# Single changes to a nanobody against a bacterial PIN domain

The surface covered by the nanobody lay on a bacterial PIN domain-containing protein. It was made up of several helical stretches and the loops beside them, with a mixture of hydrophobic, polar and charged side chains.

Target sequence: MKRYLLDTHLIYWWMTADTRLGKATQEIIEQSEIVVSAASIWEMVLKNARGKLPLPPGTITEQFEAQDFVLLPILPRHIEAVRSLACAHADPFDRLLIAQSQDERLTLLTRDAAMLELRLDGVVKG

Starting nanobody (VHH) sequence: QVQLVESGGGSVQAGGSLRLSCAASGRGSKFYTMAWFRQAPGKERENVAVIDYNGDITYYAESVKGRFTISRDNAKNTVYLQMNSLKPEDTAVYYCAAGFFYPLNPTSPSGYAYWGQGTQVTVSS

In silico complex, binder last:
């Protein structure tokens, strides 16, 4: 069974039943072991606090756990690994997700063209 | 592989009762929010009732308050709609809907990613 780390956009579209997720990606998520990083949760909470991103009521981490998604904490080794990334991607949340995916040997699923253009092993289109 | 299957529909005379069931199955089918919608011929699909995982938050359309009760059995992964004092205007196809999160707009069909095929309820005068 494949283990995927989802980027924040895919997580949000899954959370909100957004049709932009698409049927193919929805099926991948349903059939796979899904990891959600605390970095993505933090990014969503930050955008919500600034009025940029509505979030469902209640404790969203509990709702992920009810689906048997694995919540991945941010560890100091993940942060140190960002220093060693050879890619020029500027977004700090994306850089942390890439570092976490490499450290935890997860496949990072994303639709972000900028991330895909990096052509990194283990970063695949979703 | 996630499937929602409704049952319990049928024909009944006005004043009667029916109990609808919707069983969820498949990997990852622990839905946080479940809902019933209905669609009468020539009308738009409308929300009937919504329930969260613990039953702490419920919603009912004004036209069914006091007559319909939504409930769920998480051990059986099933949501129910008890429909009492049925009226001819309750005639519709009833759909089960589910989401992994409580939707931003729980009465909108767009808030739910998973749907059953529907069960017909017919209430005759």

Numbering runs sequentially along each chain and follows no antibody scheme. The helical part of the surface included target Y12, W14–T16, Q26, E27, E30, Q31, I60, Q63, F64, A66 and Q67, and the loops included A17, S32 and P54–P57.

All structures and effects here were computed, and none was confirmed by experiment. Each step made one change to the parent sequence, meaning the best design up to that point. The starting nanobody could not be placed on the target with confidence.

## Step 1: Y112→D

Y112→D, in the binder's CDR3, underperformed in silico. It exchanged an aromatic ring for a short acidic side chain, but neither version had a reliable pose, so no contact could account for the difference. Y112 stayed.

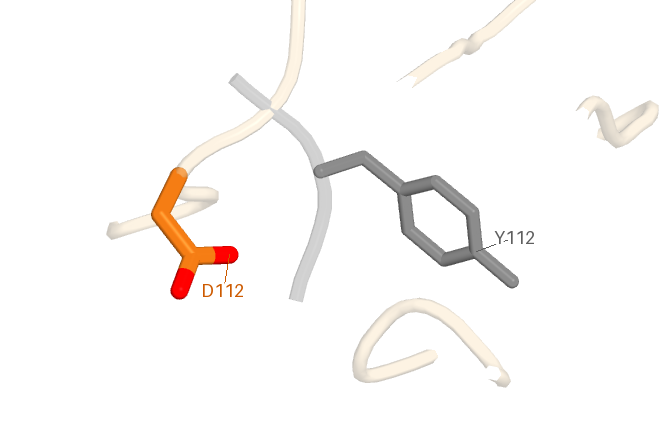
Y112→D, with the old binder laid onto the new pose, the old side chain in gray and the new in orange, and no target residue (blue in the close-ups) near enough to draw. In every panel, a dashed line is a polar contact in that particular model; the text counts only contacts that most of the models share.

## Step 2: L104→W

With L104→W, also in CDR3, predicted binding was weaker. Tryptophan is much bulkier than leucine, though with both complexes uncertain, a clash could not be established. The change was dropped.

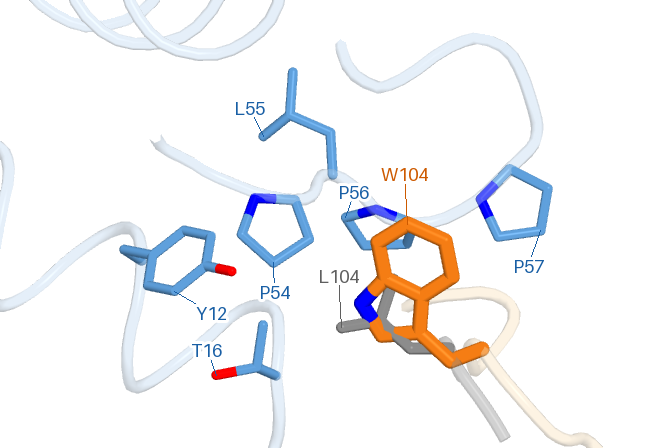
L104→W with target Y12, T16 and P54–P57.

## Step 3: Y114→H

Y114→H left predicted affinity about the same. A smaller, more polar ring at this CDR3 position did nothing to settle the binding mode, and the parent sequence was retained.

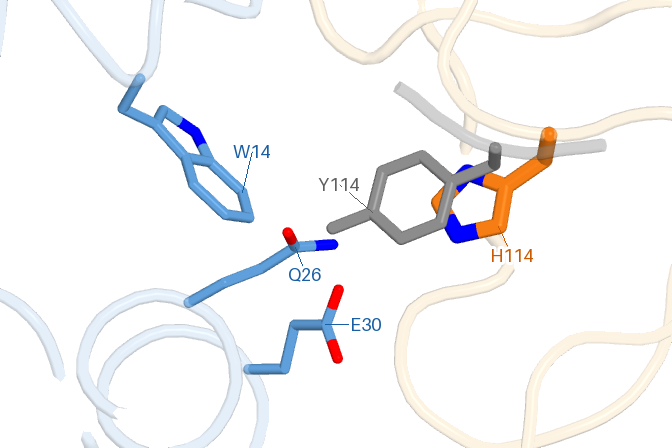
Y114→H with target W14, Q26 and E30.

## Step 4: Y32→G

Y32→G, which removed a CDR1 side chain entirely, performed much like the parent sequence in silico and was not kept. Neither design docked convincingly, so the tie said little about the value of tyrosine in a formed interface.

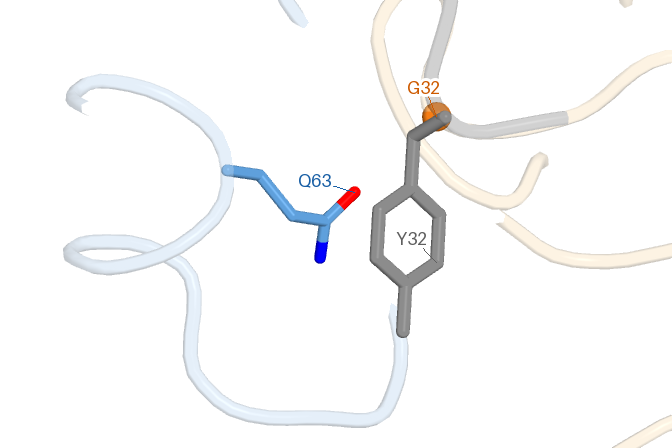
Y32→G with target Q63.

## Step 5: L104→Y

L104→Y gave a poorer predicted binder, and leucine stayed. The pose remained unresolved. Together with step 2, this suggested that large aromatic rings did not suit this CDR3 position, at least in the starting sequence.

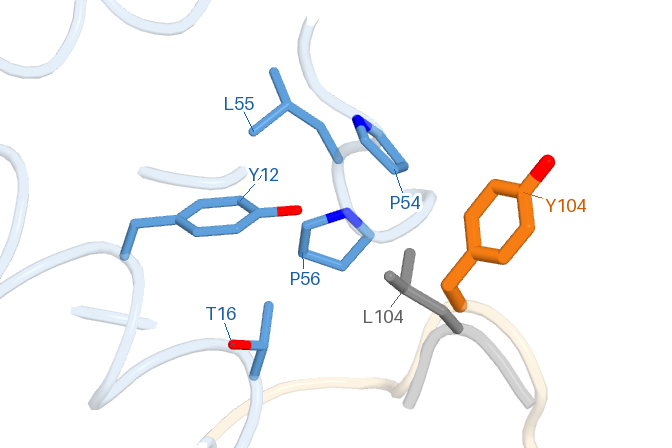
L104→Y with target Y12, T16 and P54–P56.

## Step 6: Y102→A

Y102→A outperformed the starting design in silico and became the parent sequence. For the first time, the complex had a credible pose. Binder A102, in CDR3, rested against target P57, and its backbone formed a hydrogen bond with target Q63.

A methyl group may have let the loop come close enough for that bond where a tyrosine ring could not. This remained an inference, because there was no dependable earlier pose for comparison.

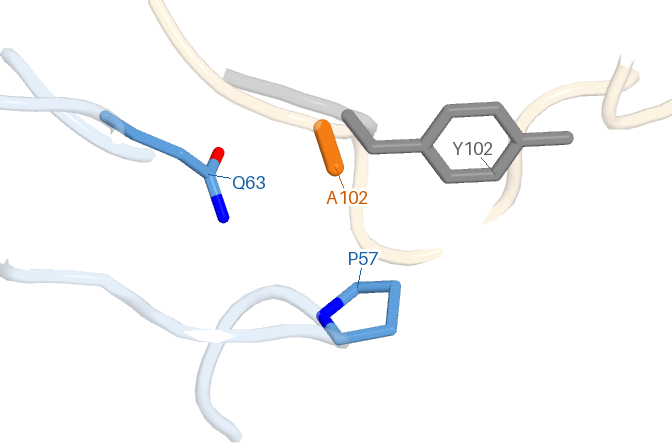
Y102→A with target P57 and Q63.

## Step 7: F101→Y

After F101→Y, predicted affinity decreased. In the parent sequence, this CDR3 phenylalanine nestled among target M15, P56, Q63, F64 and Q67, whereas the tyrosine variant had no trustworthy pose. The added hydroxyl probably lacked room or a hydrogen-bond partner in that largely nonpolar pocket. F101 was retained.

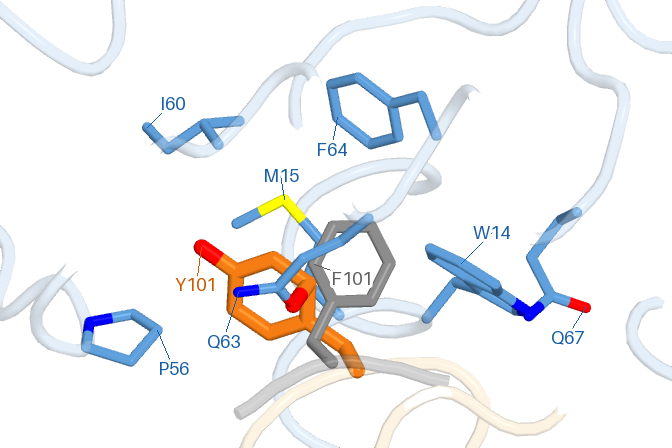
F101→Y with target W14, M15, P56, I60, Q63, F64 and Q67.

## Step 8: F101→Q

F101→Q also weakened predicted binding and was discarded. The packing around target M15, P56 and F64 gave way to an uncertain complex. Glutamine offers a flexible polar amide in place of a flat hydrophobic face, so both substitutions were consistent with a pocket that disfavored polar groups.

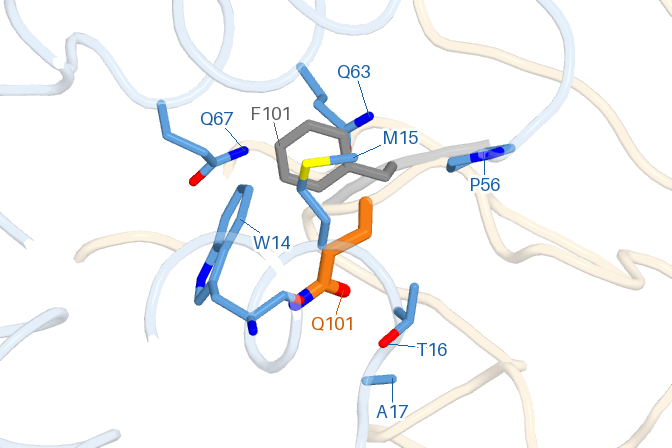
F101→Q with target W14–A17, P56, Q63 and Q67.

## Step 9: K30→E

K30→E, a charge reversal in CDR1, underperformed in silico. The binder's lysine had only grazed target A66 and D68, yet with glutamate the model no longer settled on a pose. Repulsion from the acidic D68 was a plausible cause. Lysine stayed.

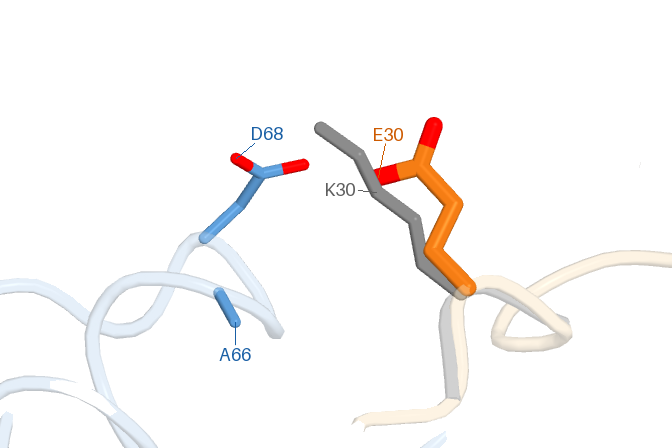
K30→E with target A66 and D68, the variant laid onto the earlier design's pose.

## Step 10: L104→I

L104→I increased predicted affinity and was carried forward. Leucine had lain against target T16, P54, L55 and P56, and isoleucine kept the P54–P56 stretch while giving up T16.

The contacts alone did not explain the gain. Isoleucine is similar in size but branches closer to the backbone, which may have steadied CDR3 or fitted the proline-rich loop better. In the new parent sequence, binder K30 also formed a salt bridge with target D68.

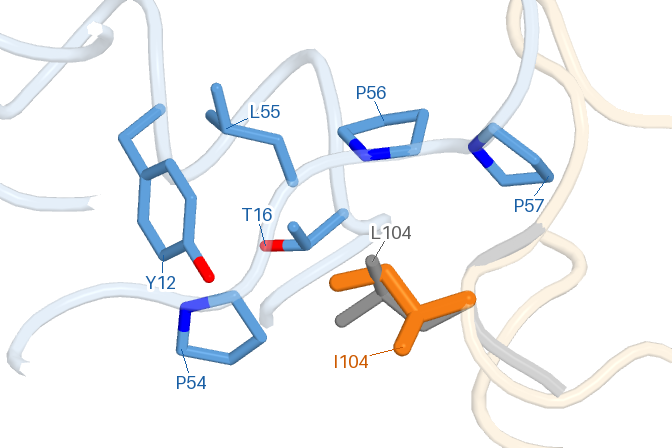
L104→I with target Y12, T16 and P54–P57.

## Step 11: K30→D

With K30→D, predicted binding was far weaker, and the change was rejected. The salt bridge to target D68 disappeared, along with any confidence in the pose. As in step 9, an acid had replaced a base next to an acidic target residue, presumably turning attraction into repulsion.

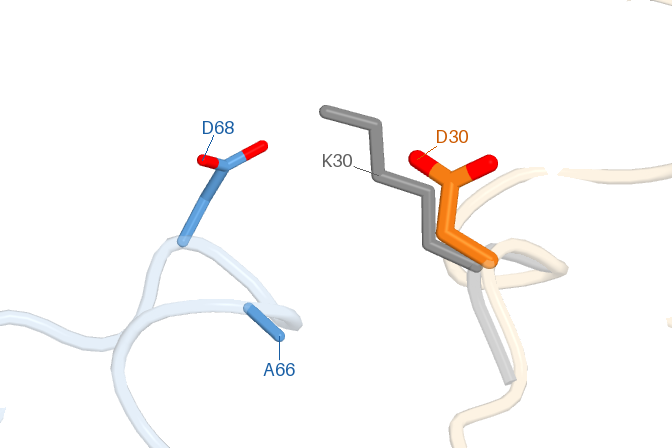
K30→D with target A66 and D68.

## Step 12: K30→F

K30→F produced a much poorer predicted binder and was set aside. Phenylalanine could not pair with target D68 as lysine had, and the complex again became uncertain. Because this side chain is neutral, repulsion could not explain every loss at position 30. The positive charge itself appeared to matter.

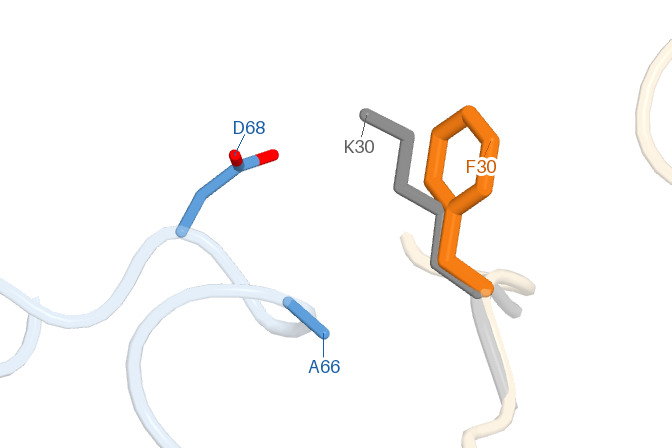
K30→F with target A66 and D68, the variant laid onto the earlier design's pose.

## Step 13: F101→Y

F101→Y, now made in the sequence carrying I104, sharply decreased predicted affinity. The phenylalanine had been surrounded by target W14, M15, P56, Q63 and F64, and tyrosine once more left no reliable binding mode. The improvement at position 104 had not made the hydroxyl tolerable, and F101 stayed.

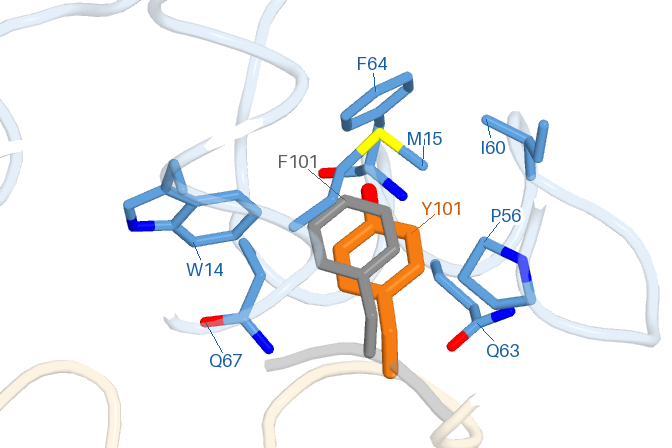
F101→Y with target W14, M15, P56, I60, Q63, F64 and Q67.

## Step 14: K30→R

K30→R strengthened predicted binding and entered the parent sequence. Arginine preserved the salt bridge with target D68 and added packing against Q67 and D68. Its broad, flat guanidinium group probably supplied extra contact surface while keeping the charge that the other substitutions had removed.

Elsewhere, binder A113 came to rest on target A17 and binder Y114 on target Q26, while binder R27 lost a hydrogen bond to the backbone of target Q31. These shifts may also have affected the result.

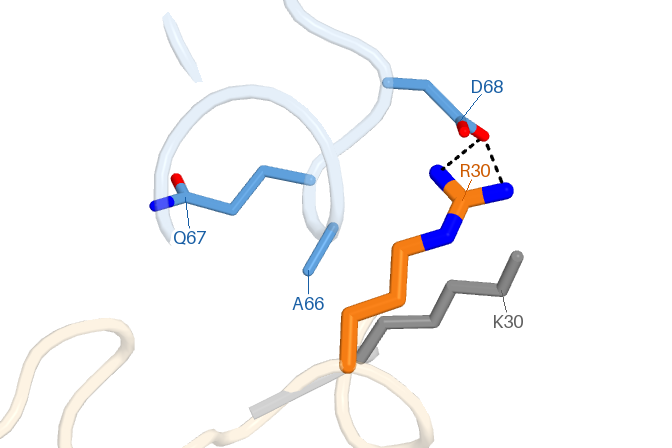
K30→R with target A66, Q67 and D68.

## Step 15: G99→I

G99→I, near the start of CDR3, yielded a better predicted binder and was adopted. Glycine had made no consistent contact with the target, and isoleucine only brushed M15, T16 and A17. Meanwhile, binder R27 gained hydrogen bonds to the backbone of target E30 and S32, and binder Y114 lost one to target Q26.

Such light direct contact suggested an indirect benefit. Replacing flexible glycine with a branched side chain may have restrained the loop and adjusted how the nanobody sat.

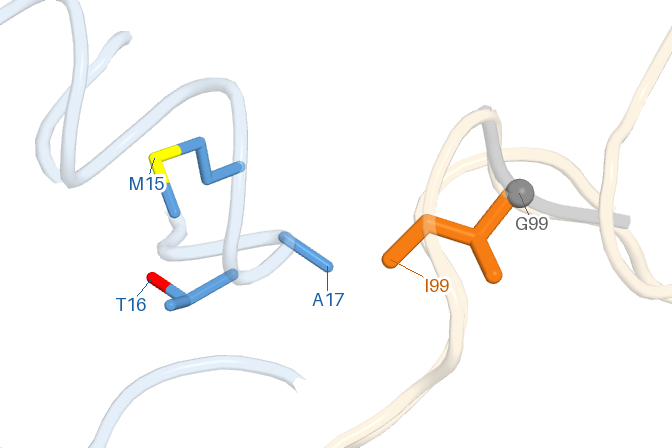
G99→I with target M15, T16 and A17.

## Step 16: P103→L

P103→L underperformed in silico and was not kept. Proline and leucine at this CDR3 position both made only glancing contact with target P57, so the differences lay elsewhere. Binder F101 lost its packing on target P56, binder V2 lost contact with target E30, and binder R27 lost its hydrogen bond to the backbone of target S32. Proline's rigid ring had probably held the loop in a shape that positioned its neighbors.

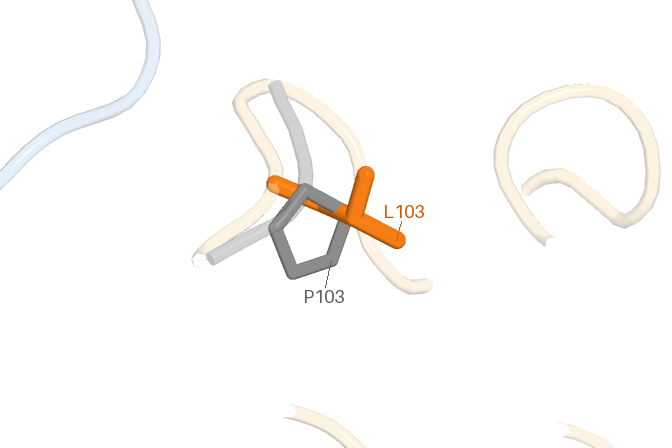
P103→L, with no target residue near enough to draw.

## The final design

The best design came from step 15 and carried K30→R, G99→I, Y102→A and L104→I. Its predicted binding was far stronger than that of the starting nanobody, and its interface was modelled with confidence.

Final sequence: QVQLVESGGGSVQAGGSLRLSCAASGRGSRFYTMAWFRQAPGKERENVAVIDYNGDITYYAESVKGRFTISRDNAKNTVYLQMNSLKPEDTAVYYCAAIFFAPINPTSPSGYAYWGQGTQVTVSS

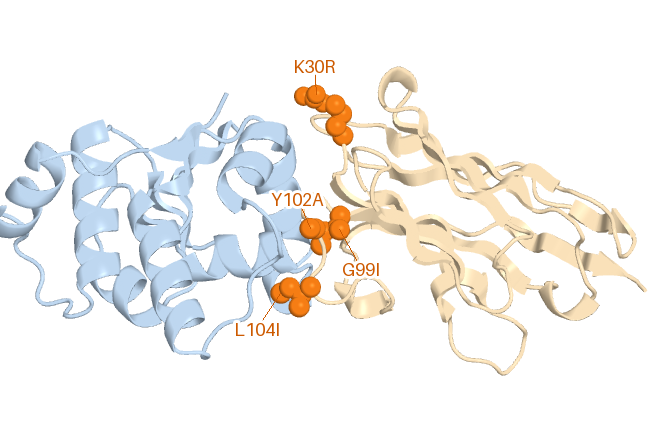
The final complex, with the target in pale blue, the binder in pale orange and the side chains that differ from the start as orange spheres.

## What the predictions favored on this target

CDR3 carried the core of the interface. The predictions favored phenylalanine at binder position 101, set among target W14, M15, P56, Q63, F64 and Q67, with binder F100 alongside on W14 and Q67. Position 102 did better with a small alanine, which lay on target P57 with its backbone bonded to Q63. Position 104 suited a branched aliphatic isoleucine against target P54–P56. I99 and P103 were preferred despite little direct contact, probably for their effect on loop shape.

In CDR1, position 30 favored a positive charge, with arginine ahead of lysine. Its salt bridge to target D68 was seen at step 14 but was not among the final model's main contacts.

Other binder residues formed the rim. Q1 hydrogen-bonded to target E27, and R27 to the backbone of target E30 and S32. V2 packed against target E30, Y32 against Q63 and A113 against A17, while Y114 lay on target Q26 and E30 and hydrogen-bonded to E30. None was varied once a pose had formed, so their side-chain preferences remained open.

The predictions argued against polar groups at binder position 101, even a single hydroxyl, and against acids or phenylalanine at 30, tyrosine at 102 and leucine at 103. Large aromatics at 104 and aspartate at 112 were also disfavored, though only in designs whose pose was uncertain.